# Refining a nanobody against a BTB domain-containing protein, one mutation at a time

The target is a BTB domain-containing protein from the fungus *Lentinula*; the chain used here may be only one domain of it. BTB domains are widely known as protein-protein interaction modules.

Target sequence: MWLYSYSYAPREIPRFASVFSSVYIGGSRVVKLQGIETHQFDLVLSLFYPKDLLHQEPKSFNDWSDILHVAHTIDMYQIGALAISKINDLGSTVSPVDKIDLANKYGIKEWLEPSYMALVGRLDDLTLEEDKKIGRGAQLIHSCRDAVRGQLQMLIEENNVYLPAP

The binder is a nanobody, a single antibody domain that usually meets its target through three loops, CDR1 to CDR3.

Starting design: EVQLQASGGGLVQPGGSLRLSCAASGINIEDYWMSWYRQAPGKQREVVATIFRRGAAIYQDSVEGRFTISRDMAKNTVYLQMNSLKPEDTAVYFCNAEHPRDSDLNYWGQGTQVTVSS

This is the structural model for those sequences.
């Protein structure tokens, strides 16, 4: 094992040593993983070796989504939990549609209800692209929004005492 | 009792092919990282290929494109298809199962000899 004592995510680094040790010669070799792109794996490596590379730390939703993809693909549970926590820290800057997409892909059940509720209460209807990205759940959102609008229209009309004369 | 039974080794000419099998009992291979390792005389044991739970595979650079790791969940068996074999592939090959959440759950099979010579 060629790793220094890093305090960041140390438990998973030793557990992957048997998988990675024969492909890292001098710490420069990139492992080819089916279903993982090079830049996604480089983002994960930046968590293991934050001082070894002149590179950007993970910051954006896309960065943490890429890390989550790698973690899910190769069973890095602690790194996956970190990525989920970092996406949560981004707060409302992350689209509820993107959270539903990731939740369905990676089984993040705790994101589903808040994200659906955000879309039901949102002023604007789902766009066609958002509808496609959500998939099956889009029908639920449309139904809930239609039901709410119907009840609100009835309430508004019941309380309107001044209608224009024809 | 966990057992990993490796088989399929033998003598083959350069450029030939072999298929190694690792039949598991006492565990469900879909819950484990399944790997093939090899050890040549006087060398340290090295990982050749690993297949993760969701089917992603990683290969040692020297075998990438020539070797393929695969699984048959119904037979609880892991395979290593070795094509375009070279004399440097000569080694004892071992299968390994390691649990992703509990490193103490780590099991080794008996080795199977692969010899590539003319």
């Amino acid at each position: 094992m060629w790793l220094y004592s890093y305090s960041y995510a140390p438990r998973e680094i030793p557990r992957f040593a048997s998988v990675f040790s024969s492909v890292y010669i001098g710490g420069s070799r990139v492992v080819k993983l089916q279903g993982i792109e090079t830049h996604q794996f480089d983002l994960v490596l930046s968590l293991f070796y934050p001082k070894d590379l002149l590179h950007q730390e993970p910051k954006s939703f896309n960065d943490w989504s890429d890390i989550l993809h790698v973690a899910h693909t190769i069973d890095m549970y602690q790194i996956g939990a970190l990525a989920i926590s970092k996406i949560n820290d981004l707060g409302s800057t992350v689209s509820p549609v993107d959270k539903i997409d990731l939740a369905n892909k990676y089984g993040i059940k705790e994101w589903l209800e808040p994200s659906y509720m955000a879309l039901v209460g949102r002023l604007d209807d789902l766009t066609l692209e958002e509808d496609k990205k959500i998939g099956r759940g889009a029908q639920l959102i449309h139904s809930c929004r239609d039901a709410v609008r119907g009840q609100l229209q009835m309430l508004i009309e019941e309380n309107n005492v001044y209608l224009p004369a024809p | 009792e966990v057992q990993l039974q490796a088989s399929g080794g033998g003598l083959v000419q350069p450029g030939g092919s072999l298929r190694l099998s690792c039949a598991a009992s006492g565990i469900n291979i879909e819950d484990y990282w399944m790997s093939w390792y090899r050890q040549a005389p006087g060398k340290q044991r090295e990982v050749v290929a690993t297949i993760f739970r969701r089917g992603a595979a990683i290969y040692q650079d020297s075998v990438e494109g020539r070797f393929t790791i695969s699984r048959d969940m119904a037979k609880n068996t892991v395979y290593l298809q070795m094509n375009s074999l070279k004399p440097e592939d000569t080694a004892v090959y071992f299968c390994n199962a390691e649990h992703p959440r509990d490193s103490d759950l780590n099991y080794w099979g008996q080795g199977t000899q692969v010899t590539v010579s003319s």

Residues are numbered sequentially along each chain shown, not by an antibody scheme. Every structure and every outcome below was computed, not measured, so whether any of these designs really binds is unknown.

In the starting model, the nanobody sat across two helical stretches of the target, around Arg15 to Val19 and His72 to Tyr77, and reached the strand at Val31 to Leu33. From CDR1, binder Trp33 lay against target Arg15, Phe16 and Asp75 and hydrogen-bonded to Asp75. CDR2 supplied Phe52, Arg53, Arg54 and Ile58, while CDR3 supplied His99, Pro100 and Arg101. Two framework residues also took part: Val47 near target Ser18 and Val19, and Glu64 near target Lys32.

Each mutant was made from the working design, meaning the best one so far, and compared with it.

1. The first mutant was F52R, in CDR2. Binder Phe52 had rested against target Ile74, a greasy contact. Toward the target, the mutant was predicted to be the weaker binder, so the working design was unchanged. The model offered no reliable placement for Arg52. A likely reason is that a charged side chain is a poor substitute for an aromatic ring beside isoleucine.

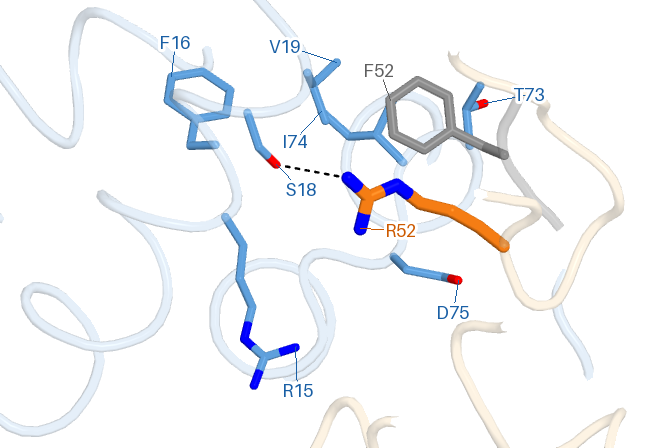
Close-up of F52R, with the old side chain in gray, the new one in orange and target residues, including Phe16, Ile74 and Asp75, in blue. In every panel, a dashed line is a polar contact in that particular model; the text counts only contacts that most of the models share.

2. Next came S103D, in CDR3. Binder Ser103 had made only slight contact with target Arg15. For binding to the target, the mutation was predicted to be roughly neutral, and it was not carried forward. Asp103 formed a salt bridge with target Arg11, but elsewhere Trp33 lost its contact with Phe16, Arg54 its salt bridge with Asp75, and Pro100 its backbone hydrogen bond to Arg15. The new charge pairing may simply have been offset by those losses.

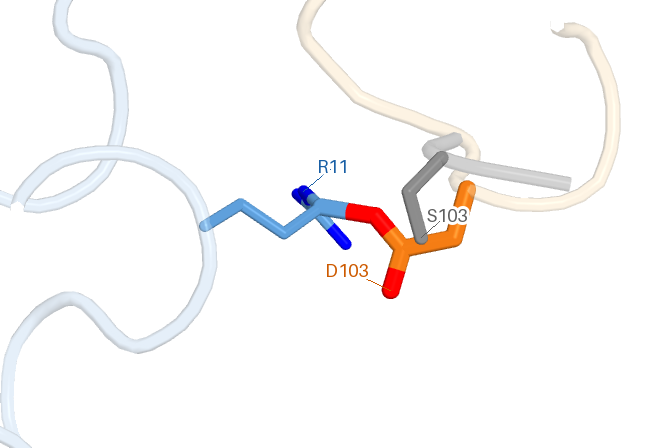
Close-up of S103D, with the old binder laid onto the new pose and target Arg11 drawn.

3. R54N changed a CDR2 arginine with several jobs. The side chain of binder Arg54 had hydrogen-bonded to the backbone of target His72, lain against that residue, and formed a salt bridge with target Asp75. In the computed comparison, the mutation made the binder less sticky toward the target, and the working design stood. No dependable position emerged for Asn54. Asparagine is shorter and uncharged, so it probably could not replace the salt bridge.

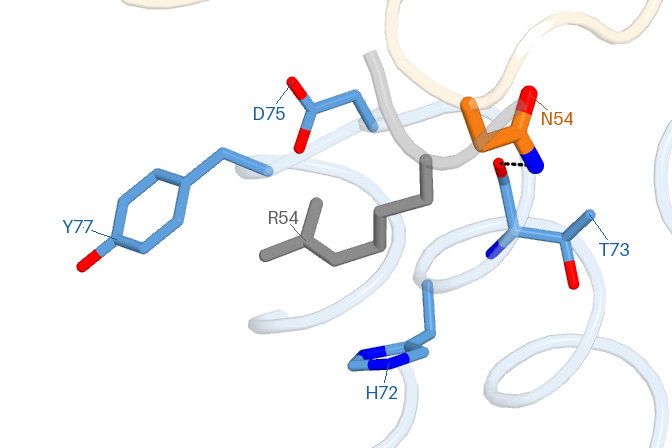
Close-up of R54N, with target His72, Thr73, Asp75 and Tyr77 drawn.

4. P100R altered CDR3. Binder Pro100 had made a backbone hydrogen bond to target Arg15 and packed against target Tyr77. The mutant was predicted to bind the target less avidly than the working design, which was therefore retained. The pose of Arg100 was too uncertain to interpret. One plausible cause is repulsion, since the mutation puts a positive charge close to target Arg15, which is also positive.

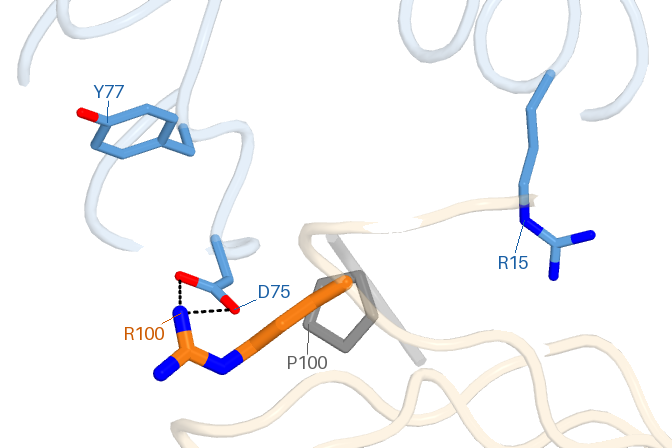
Close-up of P100R, with target Arg15, Asp75 and Tyr77 drawn.

5. A56G trimmed a small CDR2 residue. Binder Ala56 had only grazed target Gln34 and Thr73. The mutant was predicted to be the weaker binder, and Ala56 stayed. Gly56 could not be placed with confidence, and such slight original contacts do not explain the result. Glycine does make a chain more flexible, which may have loosened the loop.

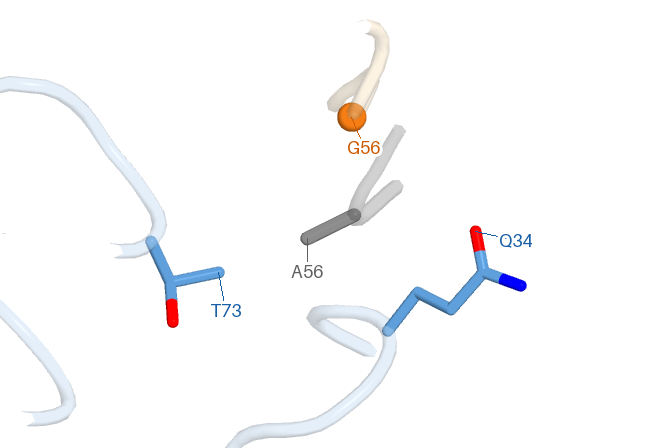
Close-up of A56G, with target Gln34 and Thr73 drawn.

6. R54K returned to binder Arg54, still engaged with target His72 and Asp75 as before, and this time kept the positive charge. For binding to the target, the mutation was predicted to be detrimental, so Arg54 remained. Again the model settled on no trustworthy pose. Lysine has a smaller polar head than arginine, with less capacity for hydrogen bonding, so charge alone was probably not enough here.

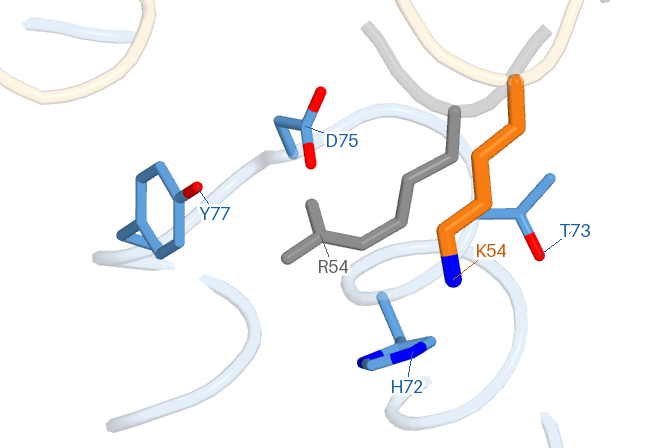
Close-up of R54K, with target His72, Thr73, Asp75 and Tyr77 drawn.

7. I58M swapped one greasy CDR2 side chain for another. Binder Ile58 had packed against target Val19, Val31 and Leu33. The mutation was predicted to make the binder stickier toward the target, and I58M was carried into the working design. Met58 touched the same three residues, so the list of contacts does not account for the gain. Methionine's longer, more flexible side chain may fit this greasy patch better.

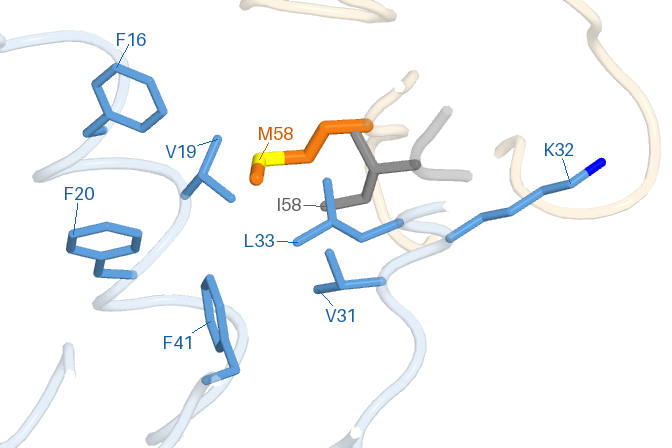
Close-up of I58M, with target Val19, Val31, Leu33 and neighbouring residues drawn.

8. W33Y replaced the CDR1 tryptophan. Binder Trp33 had packed against target Arg15, Phe16 and Asp75, with a hydrogen bond to Asp75. The mutant was predicted to bind the target far less avidly than the working design, so Trp33 was kept. Tyr33 had no clear pose. Tyrosine is aromatic and can hydrogen-bond, but it is smaller, which suggests that tryptophan's size matters.

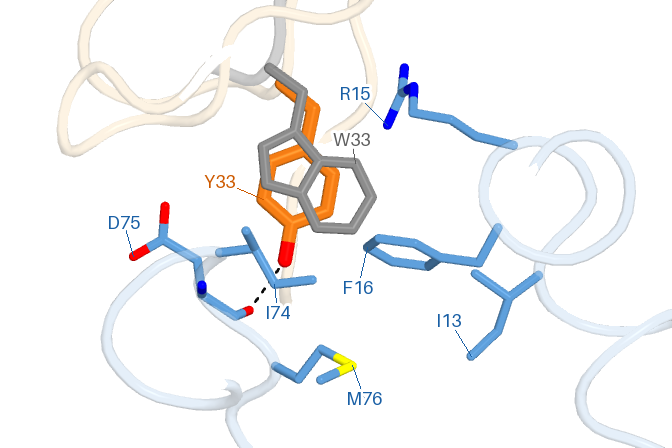
Close-up of W33Y, with target Arg15, Phe16, Asp75 and neighbouring residues drawn.

9. A56Y went the other way at the small CDR2 position, where binder Ala56 made its light contact with target Gln34 and Thr73. Toward the target, the mutant was predicted to be much the weaker binder, and Ala56 was retained. The modelling left Tyr56 unresolved. A bulky ring probably has too little room so close to the target.

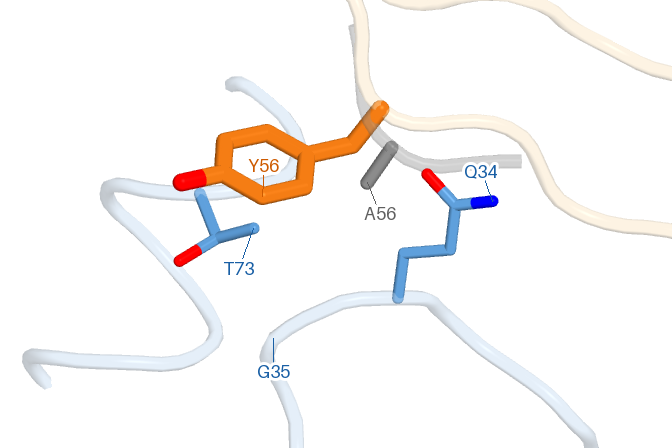
Close-up of A56Y, with target Gln34, Gly35 and Thr73 drawn.

10. F52I kept binder position 52 greasy but removed its ring. In the working design, Phe52 packed against target Phe16 and Ile74. For binding to the target, the mutation was predicted to be strongly detrimental, so Phe52 stayed. Ile52 was not placed convincingly. Since isoleucine is also hydrophobic, the likely loss is the larger aromatic surface.

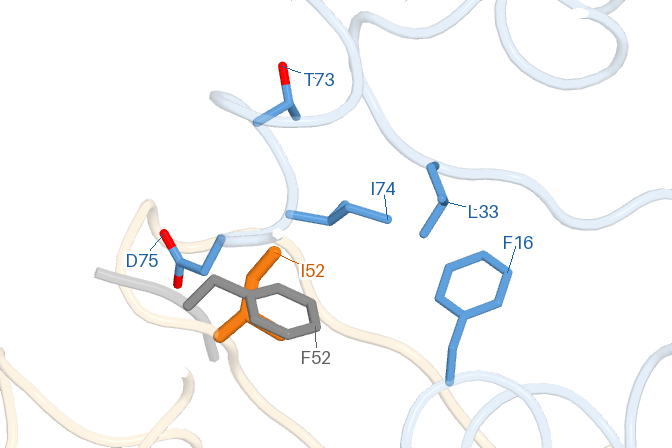
Close-up of F52I, with target Phe16, Leu33, Ile74 and neighbouring residues drawn.

11. R54T tried a short polar residue in CDR2. The side chain of binder Arg54 now hydrogen-bonded to both the backbone and the side chain of target His72, and packed against that residue. The mutation was predicted to make the binder far less sticky toward the target, and Arg54 remained. Thr54 lacked a credible pose. Threonine is probably too short, and has too few polar groups, to stand in for arginine.

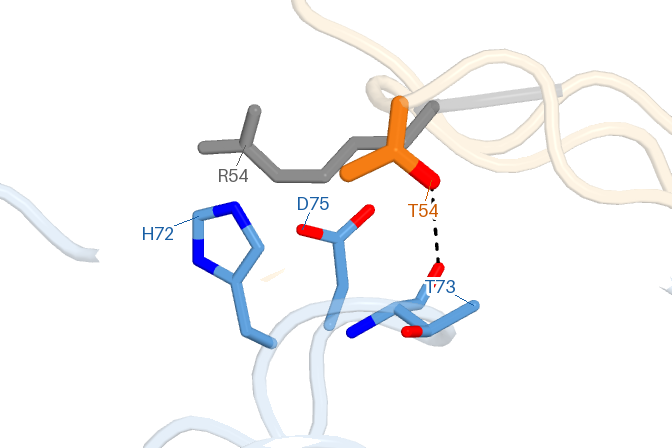
Close-up of R54T, with target His72, Thr73 and Asp75 drawn.

12. W33F tested binder Trp33 again, with its packing on target Arg15, Phe16 and Asp75 and its hydrogen bond to Asp75. The mutant was predicted to bind the target far less avidly than the working design, which did not change. Phe33 yielded no firm pose. Phenylalanine is smaller than tryptophan and its side chain cannot hydrogen-bond, so either shortfall could contribute.

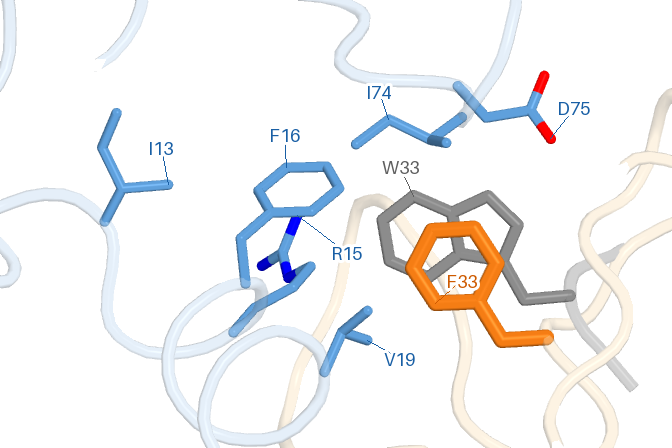
Close-up of W33F, with target Arg15, Phe16, Asp75 and neighbouring residues drawn.

13. M58R put a charge at the CDR2 position where binder Met58 packed against target Val19, Val31 and Leu33. Toward the target, the mutant was predicted to be by far the weaker binder, so Met58 was kept. Arg58 could not be located reliably. A charged group is a poor match for three greasy residues, and nearby target Lys32 is positive too.

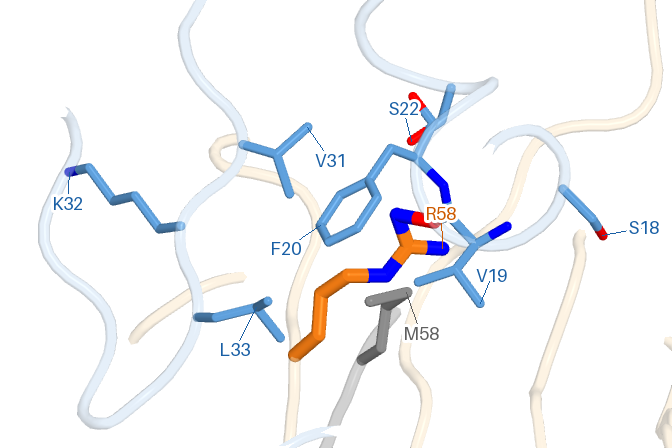
Close-up of M58R, with target Val19, Val31, Lys32, Leu33 and neighbouring residues drawn.

14. R53T shortened a CDR2 side chain. Binder Arg53 had made a backbone hydrogen bond to target Asp75, packed against it, and hydrogen-bonded to target Tyr77. For binding to the target, the mutation was predicted to be beneficial, and R53T joined I58M in the working design. Thr53 kept the backbone bond and the packing, gained a side-chain hydrogen bond to Asp75, and gave up the one to Tyr77. A shorter, uncharged residue may simply suit this spot better.

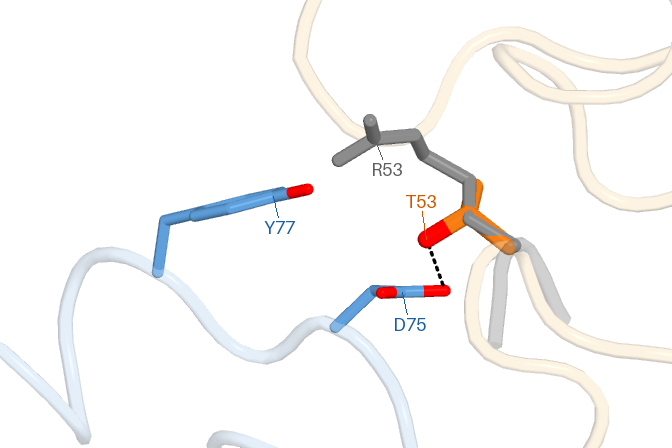
Close-up of R53T, with target Asp75 and Tyr77 drawn.

15. T53L then removed the polar group from binder Thr53, which held target Asp75 through backbone and side-chain hydrogen bonds as well as packing. The mutation was predicted to leave the binder about as sticky toward the target as before, and Thr53 was kept. Leu53 retained the backbone bond and the packing, while binder Tyr59 gained a backbone-to-backbone hydrogen bond with target Lys32. The side-chain hydrogen bond therefore seems dispensable.

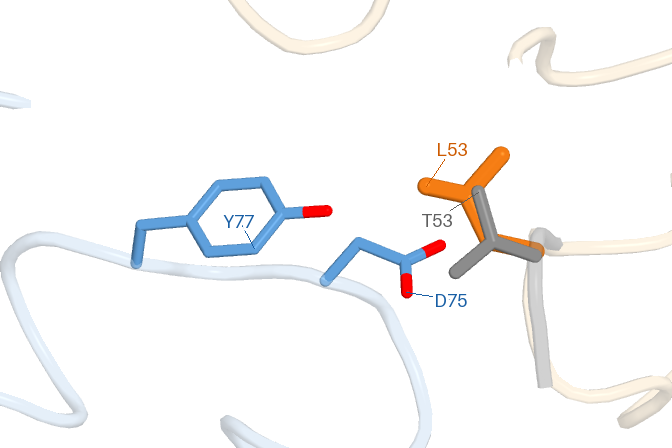
Close-up of T53L, with target Asp75 and Tyr77 drawn.

16. R101Y changed a CDR3 residue, binder Arg101, that packed against target Tyr77. The mutant was predicted to bind the target about as well as the working design, and it was not adopted. Tyr101 still packed against Tyr77; elsewhere, binder Phe52 touched target Val19 and binder Tyr59 made the backbone bond with Lys32. An aromatic residue can evidently supply similar packing here.

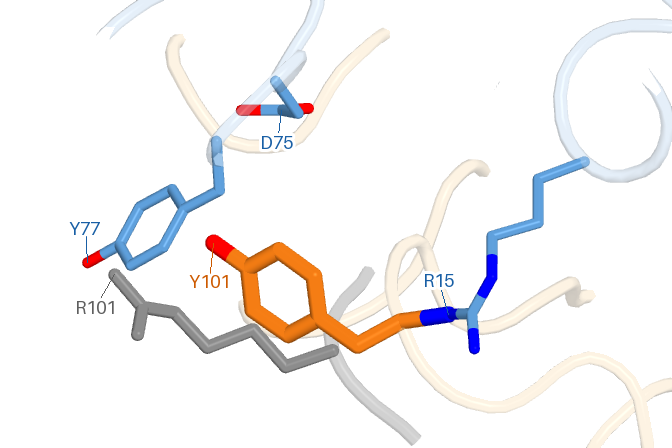
Close-up of R101Y, with target Arg15, Asp75 and Tyr77 drawn.

17. R101H placed a smaller ring at the same CDR3 position, where binder Arg101 packed against target Tyr77. Toward the target, the mutant was predicted to be neither clearly stronger nor clearly weaker, so Arg101 stayed. His101 made only faint contact with target Arg15 and Tyr77, while the Tyr59 backbone bond with Lys32 appeared again. The packing at position 101 probably contributes little.

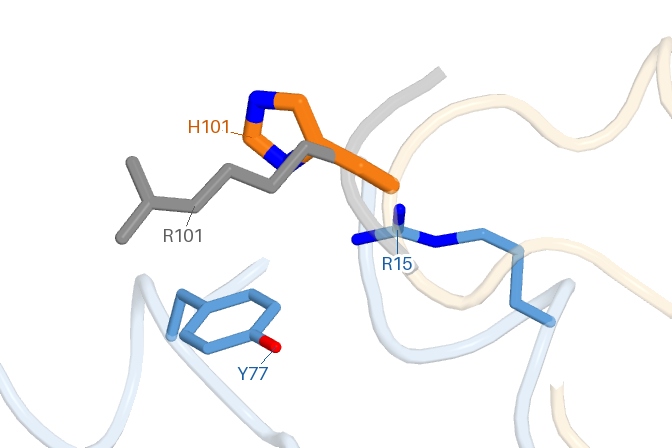
Close-up of R101H, with target Arg15 and Tyr77 drawn.

18. Y59W enlarged an aromatic residue in CDR2. Binder Tyr59 had lightly brushed target Val30, Val31 and Lys32. For binding to the target, the mutation was predicted to be beneficial, and Y59W was added to the working design. Trp59 packed against target Lys32 and Gln34 and made a backbone-to-backbone hydrogen bond with Lys32, while binder Ala57 gained a backbone hydrogen bond to Gln34. That Lys32 bond had also appeared in mutants with no predicted gain, so the broader ring's packing is the likelier reason.

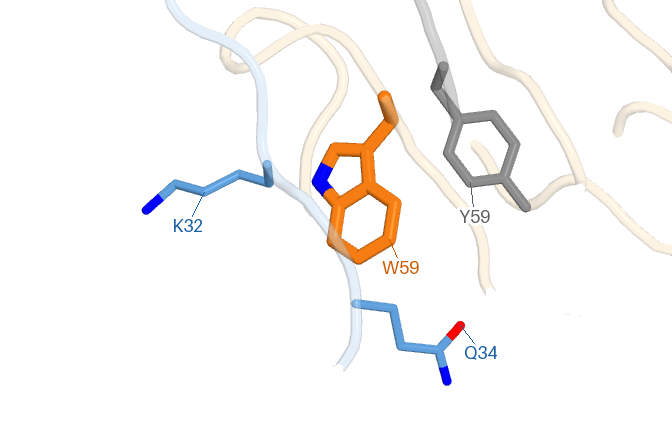
Close-up of Y59W, with target Lys32 and Gln34 drawn.

The overall best was this last mutant, which carries I58M/R53T/Y59W. It was predicted to bind far better than the starting design, though its modelled interface earns only moderate confidence.

Final design: EVQLQASGGGLVQPGGSLRLSCAASGINIEDYWMSWYRQAPGKQREVVATIFTRGAAMWQDSVEGRFTISRDMAKNTVYLQMNSLKPEDTAVYFCNAEHPRDSDLNYWGQGTQVTVSS

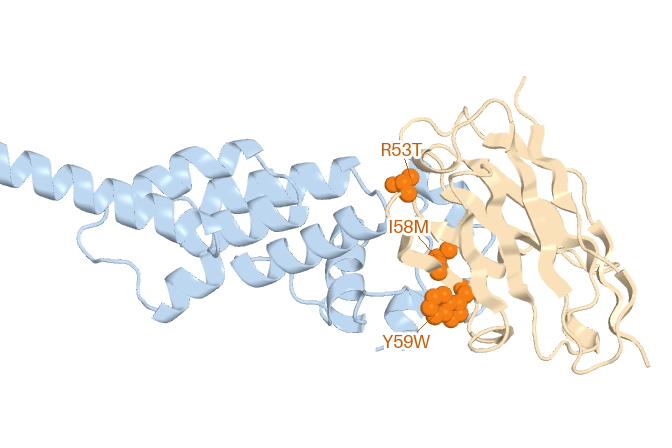
The whole final complex, with the target in pale blue, the binder in pale orange and the side chains that differ from the start as orange spheres.

**What this target wants from a binder**

The predictions favor a large aromatic core. Binder position 33 wants tryptophan, against target Arg15, Phe16 and Asp75; neither smaller ring sufficed. Position 52 wants phenylalanine near target Ile74, as both a charged residue and a smaller greasy one fared worse. Position 54 wants arginine for target His72 and Asp75, and lysine's charge alone did not replace it.

Along the target strand, position 58 should be greasy and uncharged, with methionine favored over isoleucine. Position 59 gained from tryptophan beside target Lys32 and Gln34. At position 53, threonine improved on arginine and leucine matched it, so losing the arginine may matter more than any new hydrogen bond.

Position 56 is best left as alanine, since both glycine and tyrosine hurt. Arginine at position 100, near target Arg15, is to be avoided. Position 101 tolerates change, and an added acid at position 103 brought no net gain despite its salt bridge. Other contacts, such as Glu64 with target Lys32, were never tested by mutation, so their importance remains open.